# Side chains at the interface of a minibinder and a DUF1857 protein

One methionine stood out at this site, projecting from a target helix into a cluster of mostly nonpolar binder side chains. The target was a DUF1857 family protein from Sphingomonadales, and its partner was a 66-residue helical minibinder.

Target sequence: MFDWFKPKMAPEGPVTFDFETEIEAPASEIYALVDFADPRNAKRQMGHSVERGEGAPDTFILIMKQMPDAEFVLSVTDATAPSSYGYRCDPRPQQGRLQWSAERYTIEDRGKGKCLVTLLVEAQFDEPMPQDEYAQHVGMMAAGCDLVLEKLKLHAEQGLDAVLEYERTQFG

Starting binder: MIKFHFSERIRELLEASPEEGFRSVLDPELSSVEFYYAILEAAEKKGPETLAAFRFYLVLMSGIDK

Here is the predicted structure of the unmutated complex.
């Protein structure tokens, strides 16, 4: 039956996306950049706060310097060095219609100084949501995911100063 | 080059969206910076709530706040 006056609703449940790129760096160095326990973690190097959560050895609290009032509770779900690192992210408070996300990096050594790196993202937005609004949030989230993997590639291949220059020249 | 892999469900959803900027993530020829600016332009046209959500996702995922 045709219903012109009611918005189509988005499918329920988390959305999944994955992104991949080749990164010309050792797997252990890529892993160190994504591992929240590592002092070389990329978010720490960029000046964000990454601290262990109280009472939970696999939990971290991330505070991005641009959003000092938001905490991202990170619960590590996979730490298989140097090949796989995964975690769940619960924003406190919730913002942007995102209830939670989960990210997993896999790092496959392809030889010749190259790794295939995959970022798998699951995201749970508010439900119910109109289809058009949902597509907007999916597109916007995907842009962030793409950029984090691009930055990881640049960081691993060329180091912190290259990432800072990239941000200044492309987004400044 | 970053390669995207959307599920068929999500690809169909994005392809049906009336706003071209939000579909840009499906274009394999765009660079990360190019589709960032395409999404930013679309979010600006939608209004301040959409911009705030975009800023949130960007900072959360990538640490970029521009």
């Amino acid at each position: 039956m045709f219903d012109w006056f009611k918005p189509k609703m988005a499918p329920e449940g988390p959305v999944t996306f994955d992104f991949e790129t080749e990164i010309e760096a050792p797997a252990s160095e890529i892993y160190a950049l994504v591992d929240f326990a590592d002092p070389r973690n990329a978010k720490r190097q960029m000046g964000h706060s990454v601290e262990r959560g109280e009472g939970a050895p696999d939990t971290f609290i991330l505070i991005m310097k641009q959003m000092p009032d938001a905490e991202f509770v990170l619960s590590v779900t996979d730490a298989t060095a140097p090949s796989s690192y995964g975690y769940r992210c619960d924003p406190r408070p919730q913002q942007g219609r995102l209830q939670w996300s989960a990210e997993r990096y896999t790092i496959e050594d392809r030889g010749k100084g190259k790794c295939l790196v995959t970022l798998l993202v699951e995201a749970q937005f508010d439900e119910p949501m109109p289809q058009d609004e949902y597509a907007q949030h999916v597109g916007m989230m995907a842009a962030g995911c793409d950029l984090v993997l691009e930055k990881l590639k640049l960081h691993a291949e060329q180091g912190l100063d290259a990432v800072l220059e990239y941000e200044r020249t492309q987004f400044g | 080059m970053i390669k995207f892999h959307f599920s068929e469900r999500i690809r169909e959803l994005l392809e049906a969206s009336p706003e071209e900027g939000f579909r840009s993530v499906l274009d394999p020829e765009l660079s990360s910076v190019e589709f960032y600016y395409a999404i930013l332009e679309a979010a600006e046209k939608k209004g301040p709530e959409t911009l705030a959500a975009f800023r949130f996702y960007l900072v959360l995922m990538s640490g970029i706040d521009k």

Nothing was measured in a lab: the structures and the effects of mutations were all computed predictions. Each round was compared with the parent sequence, meaning the best design up to that point, and mutations were carried forward only where stated.

## Helices 3 and 4 of the binder

Round 1 made p.Ser32Val in helix 3, where the serine hydrogen-bonded to target Asp146 and touched Glu150. The variant scored below the parent sequence. Valine reached both acids and target Leu147 but could not form the hydrogen bond, so a hydroxyl probably suited this acidic spot better.

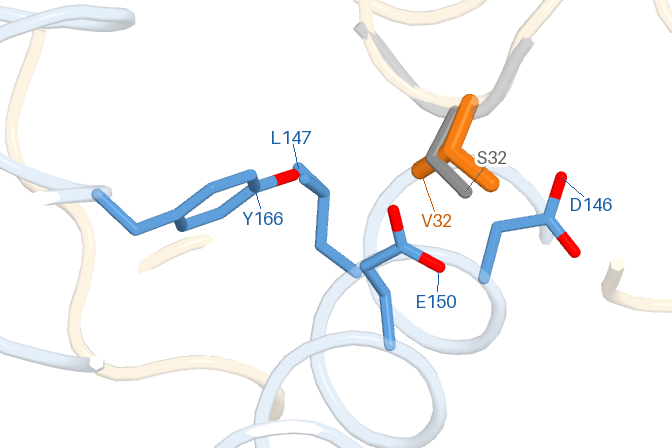
Here p.Ser32Val is shown by target Asp146, Leu147 and Glu150, with the old side chain gray, the new one orange and target residues blue. Dashes in these pictures mark polar contacts in a single prediction; a bond that most other predictions lack is treated as absent in the text.

Round 2 tried p.Phe56Thr in helix 4, whose ring lay against target Met67, Phe72, Pro91, Gln95 and Leu98. The result was about level with the parent sequence. Threonine kept only Gln95, which suggested that the ring mattered less than its many neighbours implied.

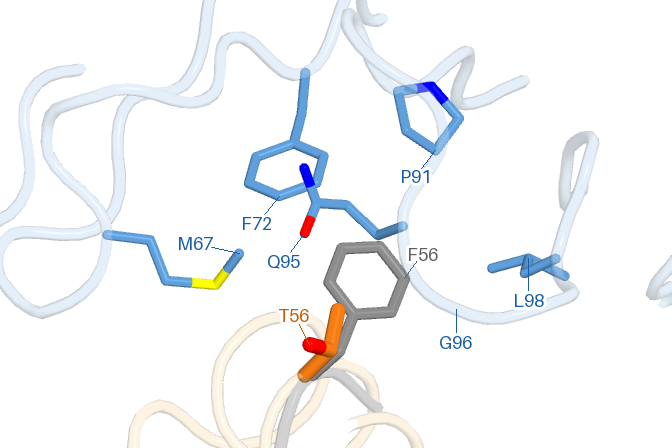
The p.Phe56Thr site is drawn with target Met67, Phe72, Gln95 and Leu98.

In round 3, p.Met61Phe replaced a helix 4 methionine that met target Glu103, Met141, Gly144 and Cys145. This mutation was expected to help and joined the parent sequence. Phenylalanine kept the same partners. Because glycine has no side chain, a rigid ring may have filled the space over Gly144 more completely.

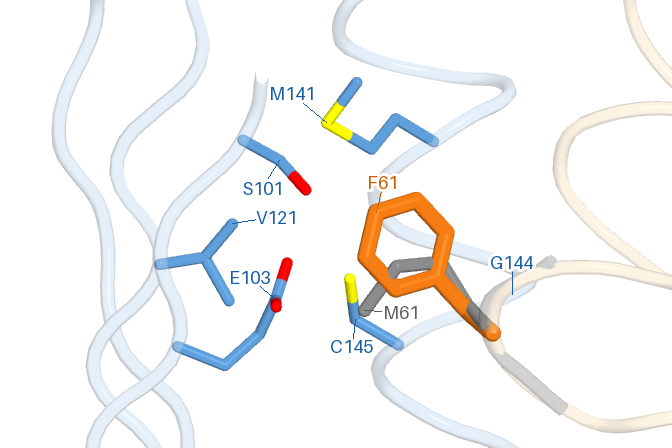
Target Glu103, Met141, Gly144 and Cys145 surround p.Met61Phe.

Round 4 introduced p.Phe56Arg, removing the ring from target Met67, Phe72, Gln95 and Leu98. It scored far below the parent sequence. Arginine touched Met67 and hydrogen-bonded to Gln95, but lost the others. Since threonine had been tolerated, the likely problem was a long, charged side chain in largely nonpolar surroundings.

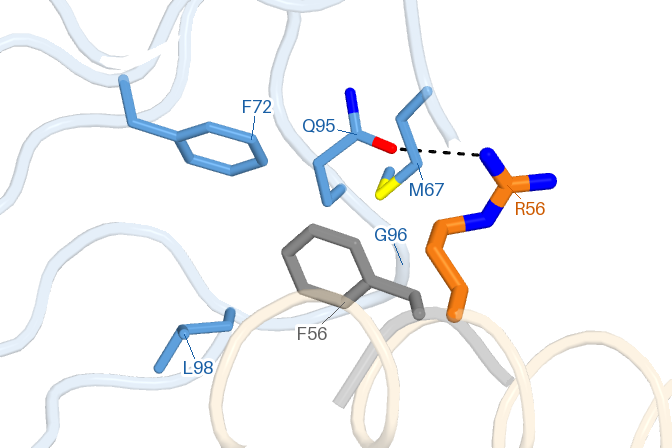
This view places p.Phe56Arg among target Met67, Phe72, Gln95 and Leu98.

## Along the target's helices and edge strand

Round 5 combined p.Leu13Ile + p.Leu58Met. Binder Leu13, in helix 1, contacted target Gln131 and Tyr134, while Leu58, in helix 4, only grazed target Gly144 and Leu147. The pair scored above the parent sequence, and both were kept. Ile13 added target Pro11 and Ala135, and Met58 settled against target Ala143, Gly144 and Leu147. A closer fit at either site could have been responsible.

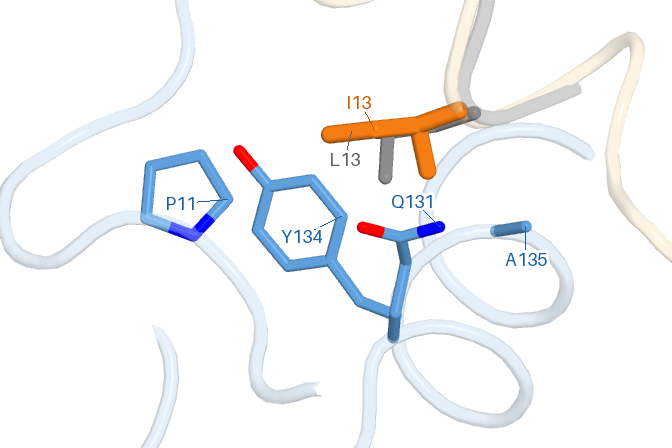
The p.Leu13Ile mutation appears beside target Pro11, Gln131, Tyr134 and Ala135.

Round 6 changed both terminal loops with p.Ile2Trp + p.Gly63Thr. The isoleucine lay among target Phe19, Thr21, Asp146, Leu149 and Glu150, and the glycine's backbone hydrogen-bonded to target Gln66. Little change was predicted. Trp2 found no lasting partner, whereas Thr63 kept the backbone bond, touched target His48 and hydrogen-bonded to Lys151. A loss and a gain may have cancelled, or neither mattered much.

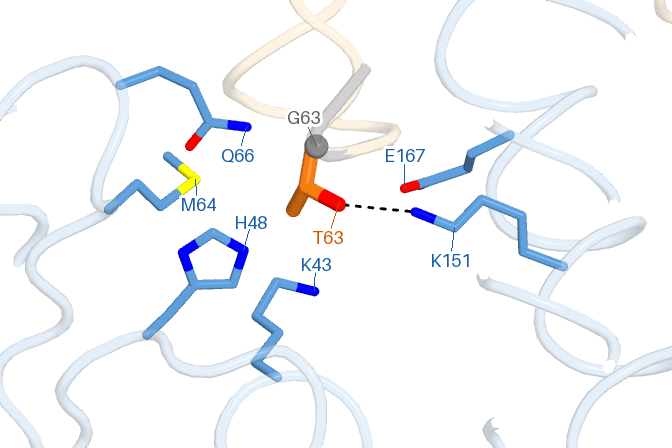
Target His48, Gln66 and Lys151 are drawn around p.Gly63Thr.

In round 7, p.Tyr36Ala removed a helix 3 ring that rested on target Leu147 and Phe171. The mutation was expected to hurt. Alanine reached only Phe171, presumably being too short to bridge these hydrophobic residues.

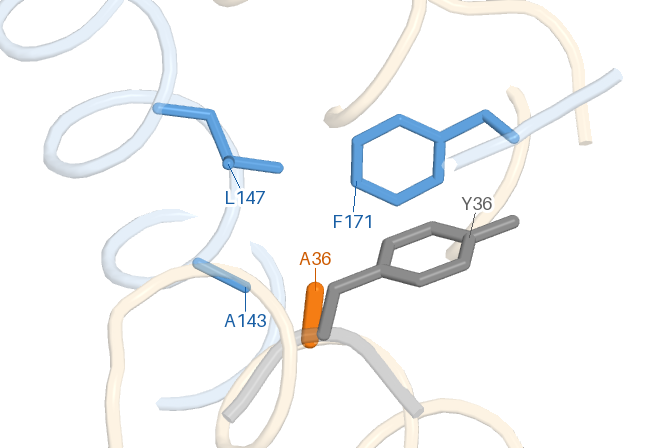
This close-up shows p.Tyr36Ala with target Ala143, Leu147 and Phe171.

Round 8 paired p.His5Gln + p.Phe35Tyr. Binder His5 bonded to target Asp18 through backbone and side chain and touched Glu20, while Phe35, in helix 3, covered target Ala142, Ala143 and Asp146. Together they scored below the parent sequence. Gln5 retained the backbone pairing but lost the side-chain bond and Glu20, and Tyr35 held only Asp146. The missing bond or a hydroxyl ill suited to the alanine patch could explain the drop.

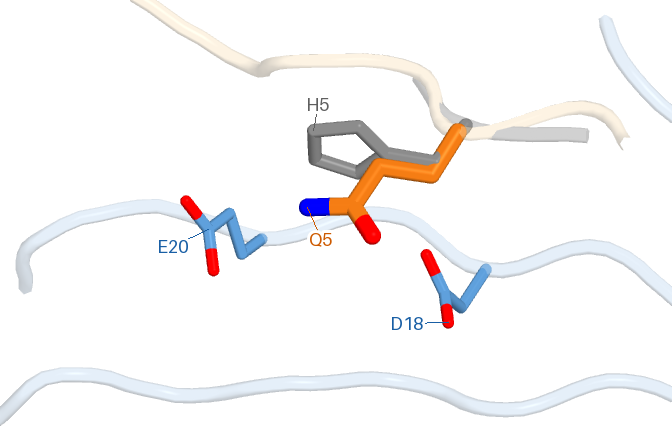
The p.His5Gln mutation is pictured next to target Asp18 and Glu20.

Round 9 made p.Ile13Trp, where isoleucine touched target Pro11, Gln131, Tyr134 and Ala135. This was expected to hurt. Tryptophan traded Ala135 for target Ala10, and binder Pro18 came away from target Asp132, hinting that the bulky indole nudged this end of the binder aside.

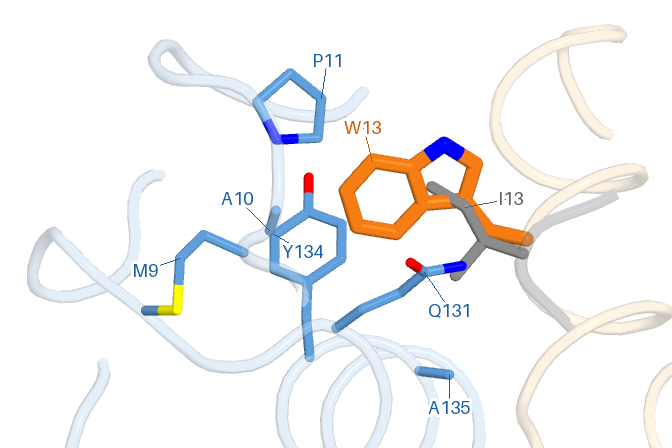
Target Ala10, Pro11, Gln131 and Tyr134 frame p.Ile13Trp.

## The binder's terminal loops

Round 10 tested p.Ile2Val + p.Phe4Ile. Binder Ile2 sat between the target's Phe19 strand and Asp146 helix, and the phenylalanine met target Phe17, Phe19 and Ala142. The variant scored on a par with the parent sequence. Val2 gave up only target Thr21, and Ile4 kept just Phe19, so smaller hydrophobic residues seemed adequate here.

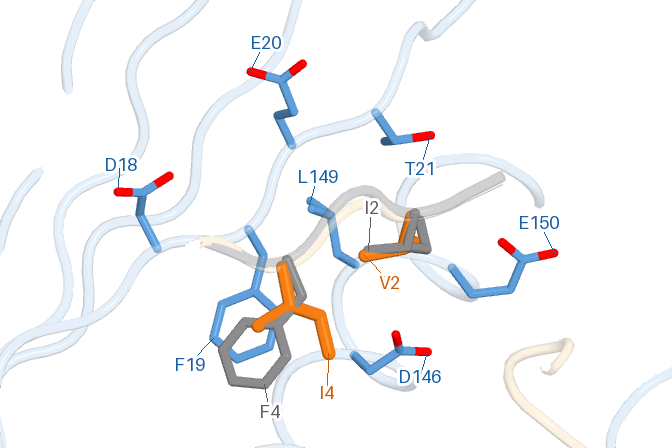
Both sites of p.Ile2Val + p.Phe4Ile are shown with target Phe19, Thr21, Asp146 and Leu149.

In round 11, p.Phe6Leu replaced a loop ring leaning on target Phe17. It was expected neither to help nor to hurt. Leucine maintained that contact, which apparently did not require an aromatic partner.

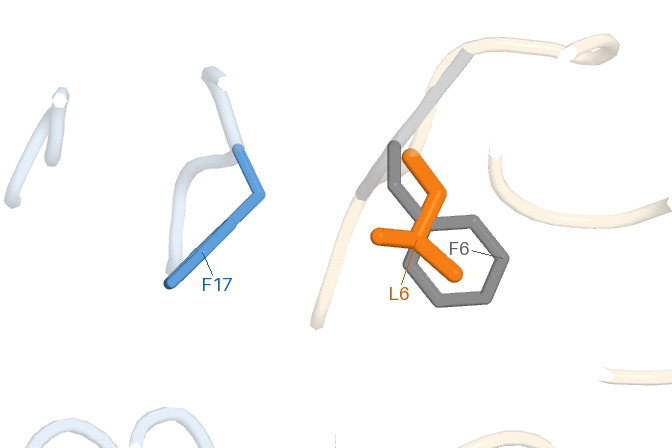
Target Phe17 is drawn beside p.Phe6Leu.

Round 12 made p.Asp65Gln near the binder's C terminus, where aspartate touched target Gln66. The prediction hardly moved. Glutamine touched the same residue, suggesting that the negative charge contributed little.

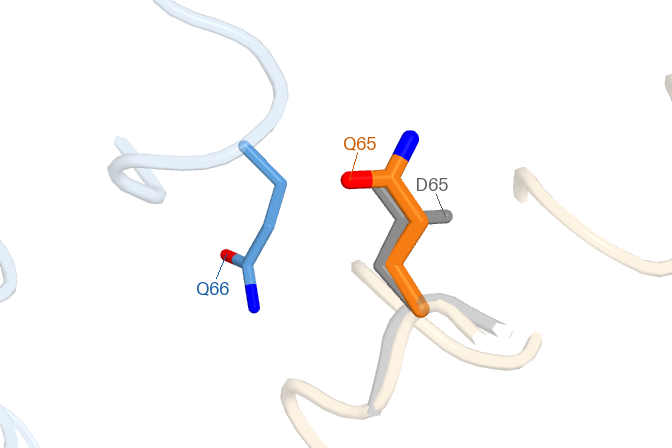
The p.Asp65Gln site appears with target Gln66.

Round 13 reversed a charge with p.Lys3Glu, at a lysine whose backbone hydrogen-bonded to that of target Glu20. The variant scored far below the parent sequence. Glu3 had no stable contact, binder Ile2 left target Phe19, Asp146 and Leu149, and binder Ile10 now met target Phe17 and Phe19. Repulsion from nearby target acids plausibly rearranged the N-terminal segment.

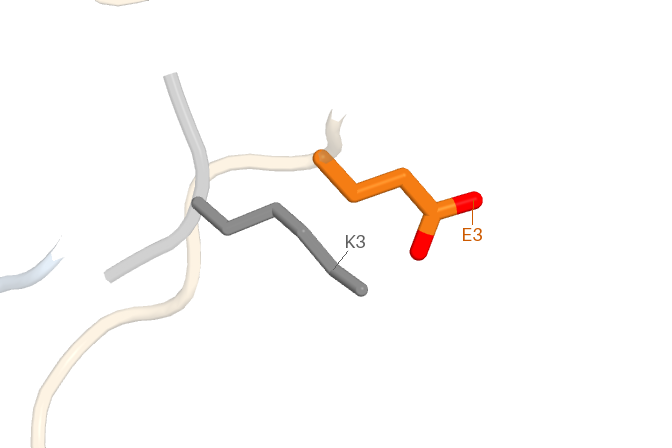
For p.Lys3Glu, the old binder is laid onto the new pose, with no target residue near enough to draw.

## The loop before helix 2 and the end of helix 4

Round 14 brought p.Pro18Ile + p.Phe22Ile. The loop proline touched target Asp132, and the helix 2 phenylalanine lay on target Gln136 and Met140, the central methionine. The combination was expected to hurt. Ile18 only brushed Asp132, while Ile22 met target Ala135 and Gln136 but missed Met140. Either a less rigid loop or poorer cover of the methionine may have been the cost.

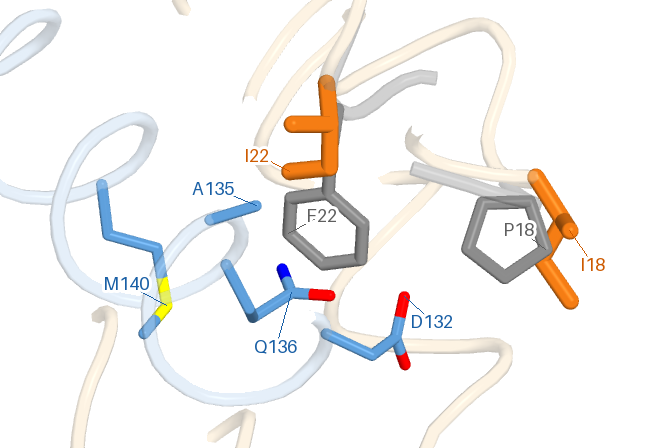
Target Asp132, Ala135, Gln136 and Met140 accompany p.Pro18Ile + p.Phe22Ile.

Round 15 applied p.Glu19Leu + p.Ser62Arg. The loop glutamate skimmed target Gln136, and the helix 4 serine nestled against target Gly144, Leu147 and Val148, its backbone bonded to Lys151. This pair scored below the parent sequence. Leu19 touched target Ala135. Arg62 gained target Phe171 and a salt bridge to Glu167 but left Gly144 and Val148. A small residue may fit that spot better, although the leucine could share the blame.

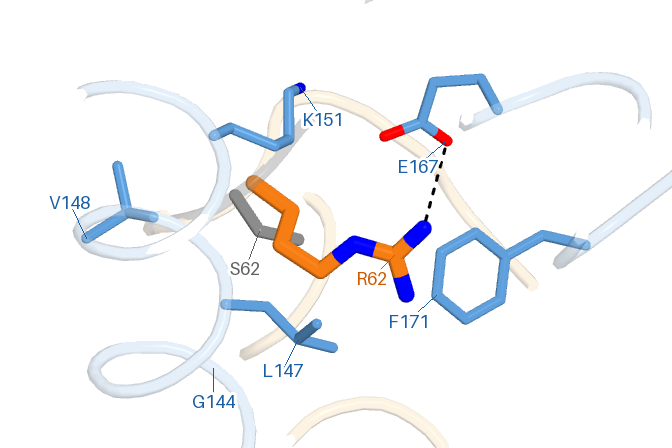
Here p.Ser62Arg is seen with target Gly144, Val148, Lys151, Glu167 and Phe171.

In round 16, p.Leu60Tyr + p.Ile64Asp changed a helix 4 leucine touching target Phe72 and a loop isoleucine touching target Leu147, Lys151, Glu167 and Phe171. The outcome was roughly a tie with the parent sequence. Tyr60 added target Leu62, Cys89 and a hydrogen bond to Glu103. Asp64 formed a salt bridge with Lys151 but sat near the like-charged Glu167. Repulsion and lost nonpolar contact perhaps offset the new bonds.

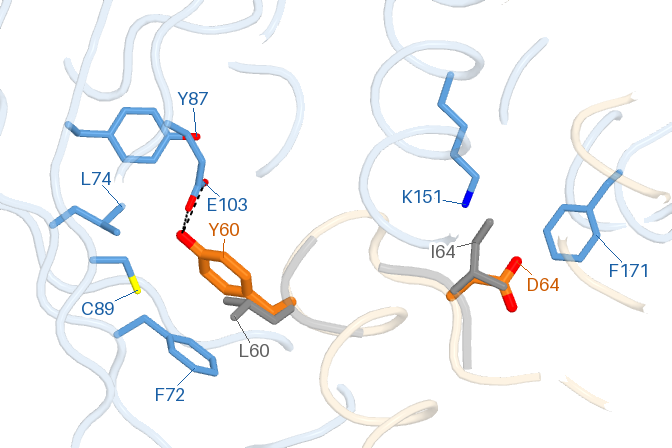
The p.Leu60Tyr + p.Ile64Asp pair is shown with target Phe72, Cys89, Glu103 and Lys151.

## The N-terminal segment, helix 4 and the tail

Round 17 tried p.Phe4Glu + p.Glu19Gly. The phenylalanine contacted target Phe17, Phe19 and Ala142, and the glutamate scarcely reached target Gln136. These mutations were expected to hurt badly. Gly19 made a backbone hydrogen bond to target Asp132, but Glu4 held no steady contact, and binder Ile2 and Ile10 shifted much as in round 13. That resemblance pointed toward the new acid on a hydrophobic patch, though its effect was not isolated.

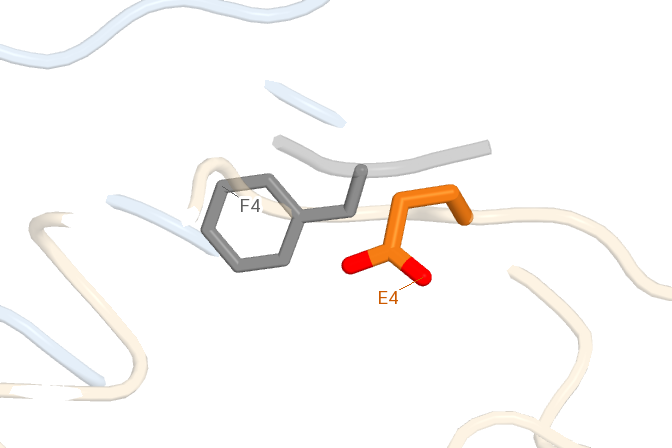
The old binder is overlaid on the new pose for p.Phe4Glu, with no target residue within drawing range.

Round 18 made p.Tyr57Met + p.Val59His in helix 4. The tyrosine sat among target Leu98, Phe125, Met140 and Met141 and hydrogen-bonded to His137, while the valine touched target Met64, Gln66 and Met67. The design scored far below the parent sequence. Met57 kept the hydrophobic neighbours but lost His137, and His59 lost Met64. The missing tyrosine bond, a polar ring beside the methionines, or both were likely causes.

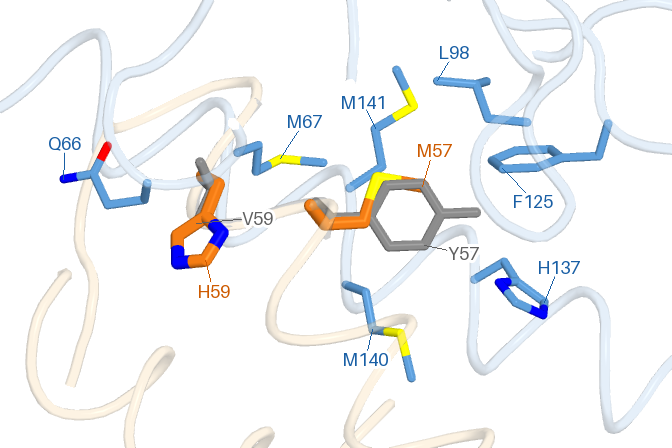
Target Gln66, Met67, Leu98, Phe125, His137 and Met140 are drawn around p.Tyr57Met + p.Val59His.

Round 19 combined p.Ile2Tyr + p.Lys66Phe. The isoleucine contacted target Phe19, Thr21, Asp146, Leu149 and Glu150, and the terminal lysine lightly touched target Phe171 and Gly172. The pair scored above the parent sequence and was kept. Neither new ring had a persistent target contact, so their own contacts did not explain the gain. Binder Lys3 did acquire a salt bridge to target Asp146, a possible indirect benefit.

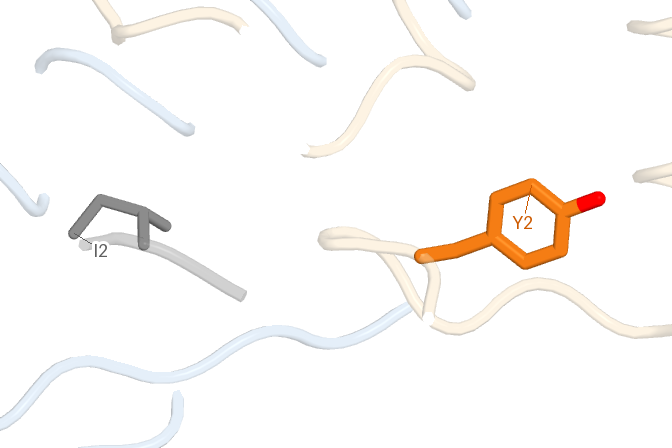
For p.Ile2Tyr, the old binder is superimposed on the new pose, and no target residue lies close enough to appear.

## The interface as a whole

The best design carried p.Ile2Tyr + p.Leu13Ile + p.Leu58Met + p.Met61Phe + p.Lys66Phe. It scored far above the start, and its interface was predicted with confidence.

Final binder: MYKFHFSERIREILEASPEEGFRSVLDPELSSVEFYYAILEAAEKKGPETLAAFRFYMVLFSGIDF

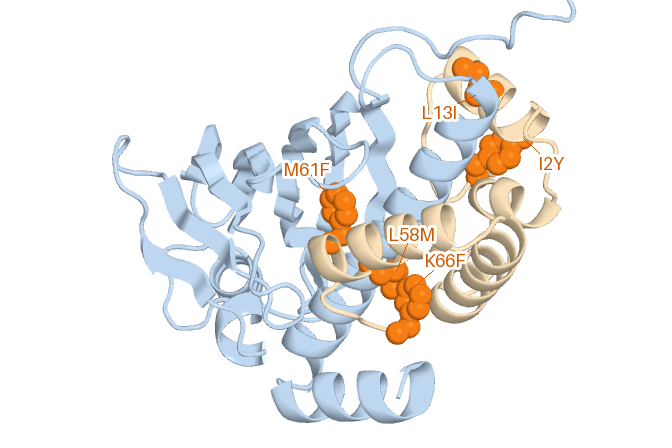
The whole final complex shows the target in pale blue, the binder in pale orange and side chains that differ from the start as orange spheres.

The predictions favored a largely hydrophobic face around the target's Met140 helix. Single mutations supported a phenylalanine at binder position 61 over target Gly144, a large side chain such as Tyr36 across target Leu147 and Phe171, and a hydroxyl at position 32 for target Asp146. Paired mutations gave less direct support for binder Tyr57 bonded to target His137, rings at Phe22 and Phe35, a small Ser62, and moderately sized nonpolar residues at Ile13, Met58 and Val59.

Along the target's strand, the favored binder had lysine at position 3, a hydrophobic residue at 4 and probably histidine at 5. Binder positions 2, 6 and 65 looked permissive. The predictions argued against acids at binder position 3 and probably 4, arginine at 56 and tryptophan at 13, and designs that traded a snug fit for a salt bridge at 62 or 64 showed no net gain.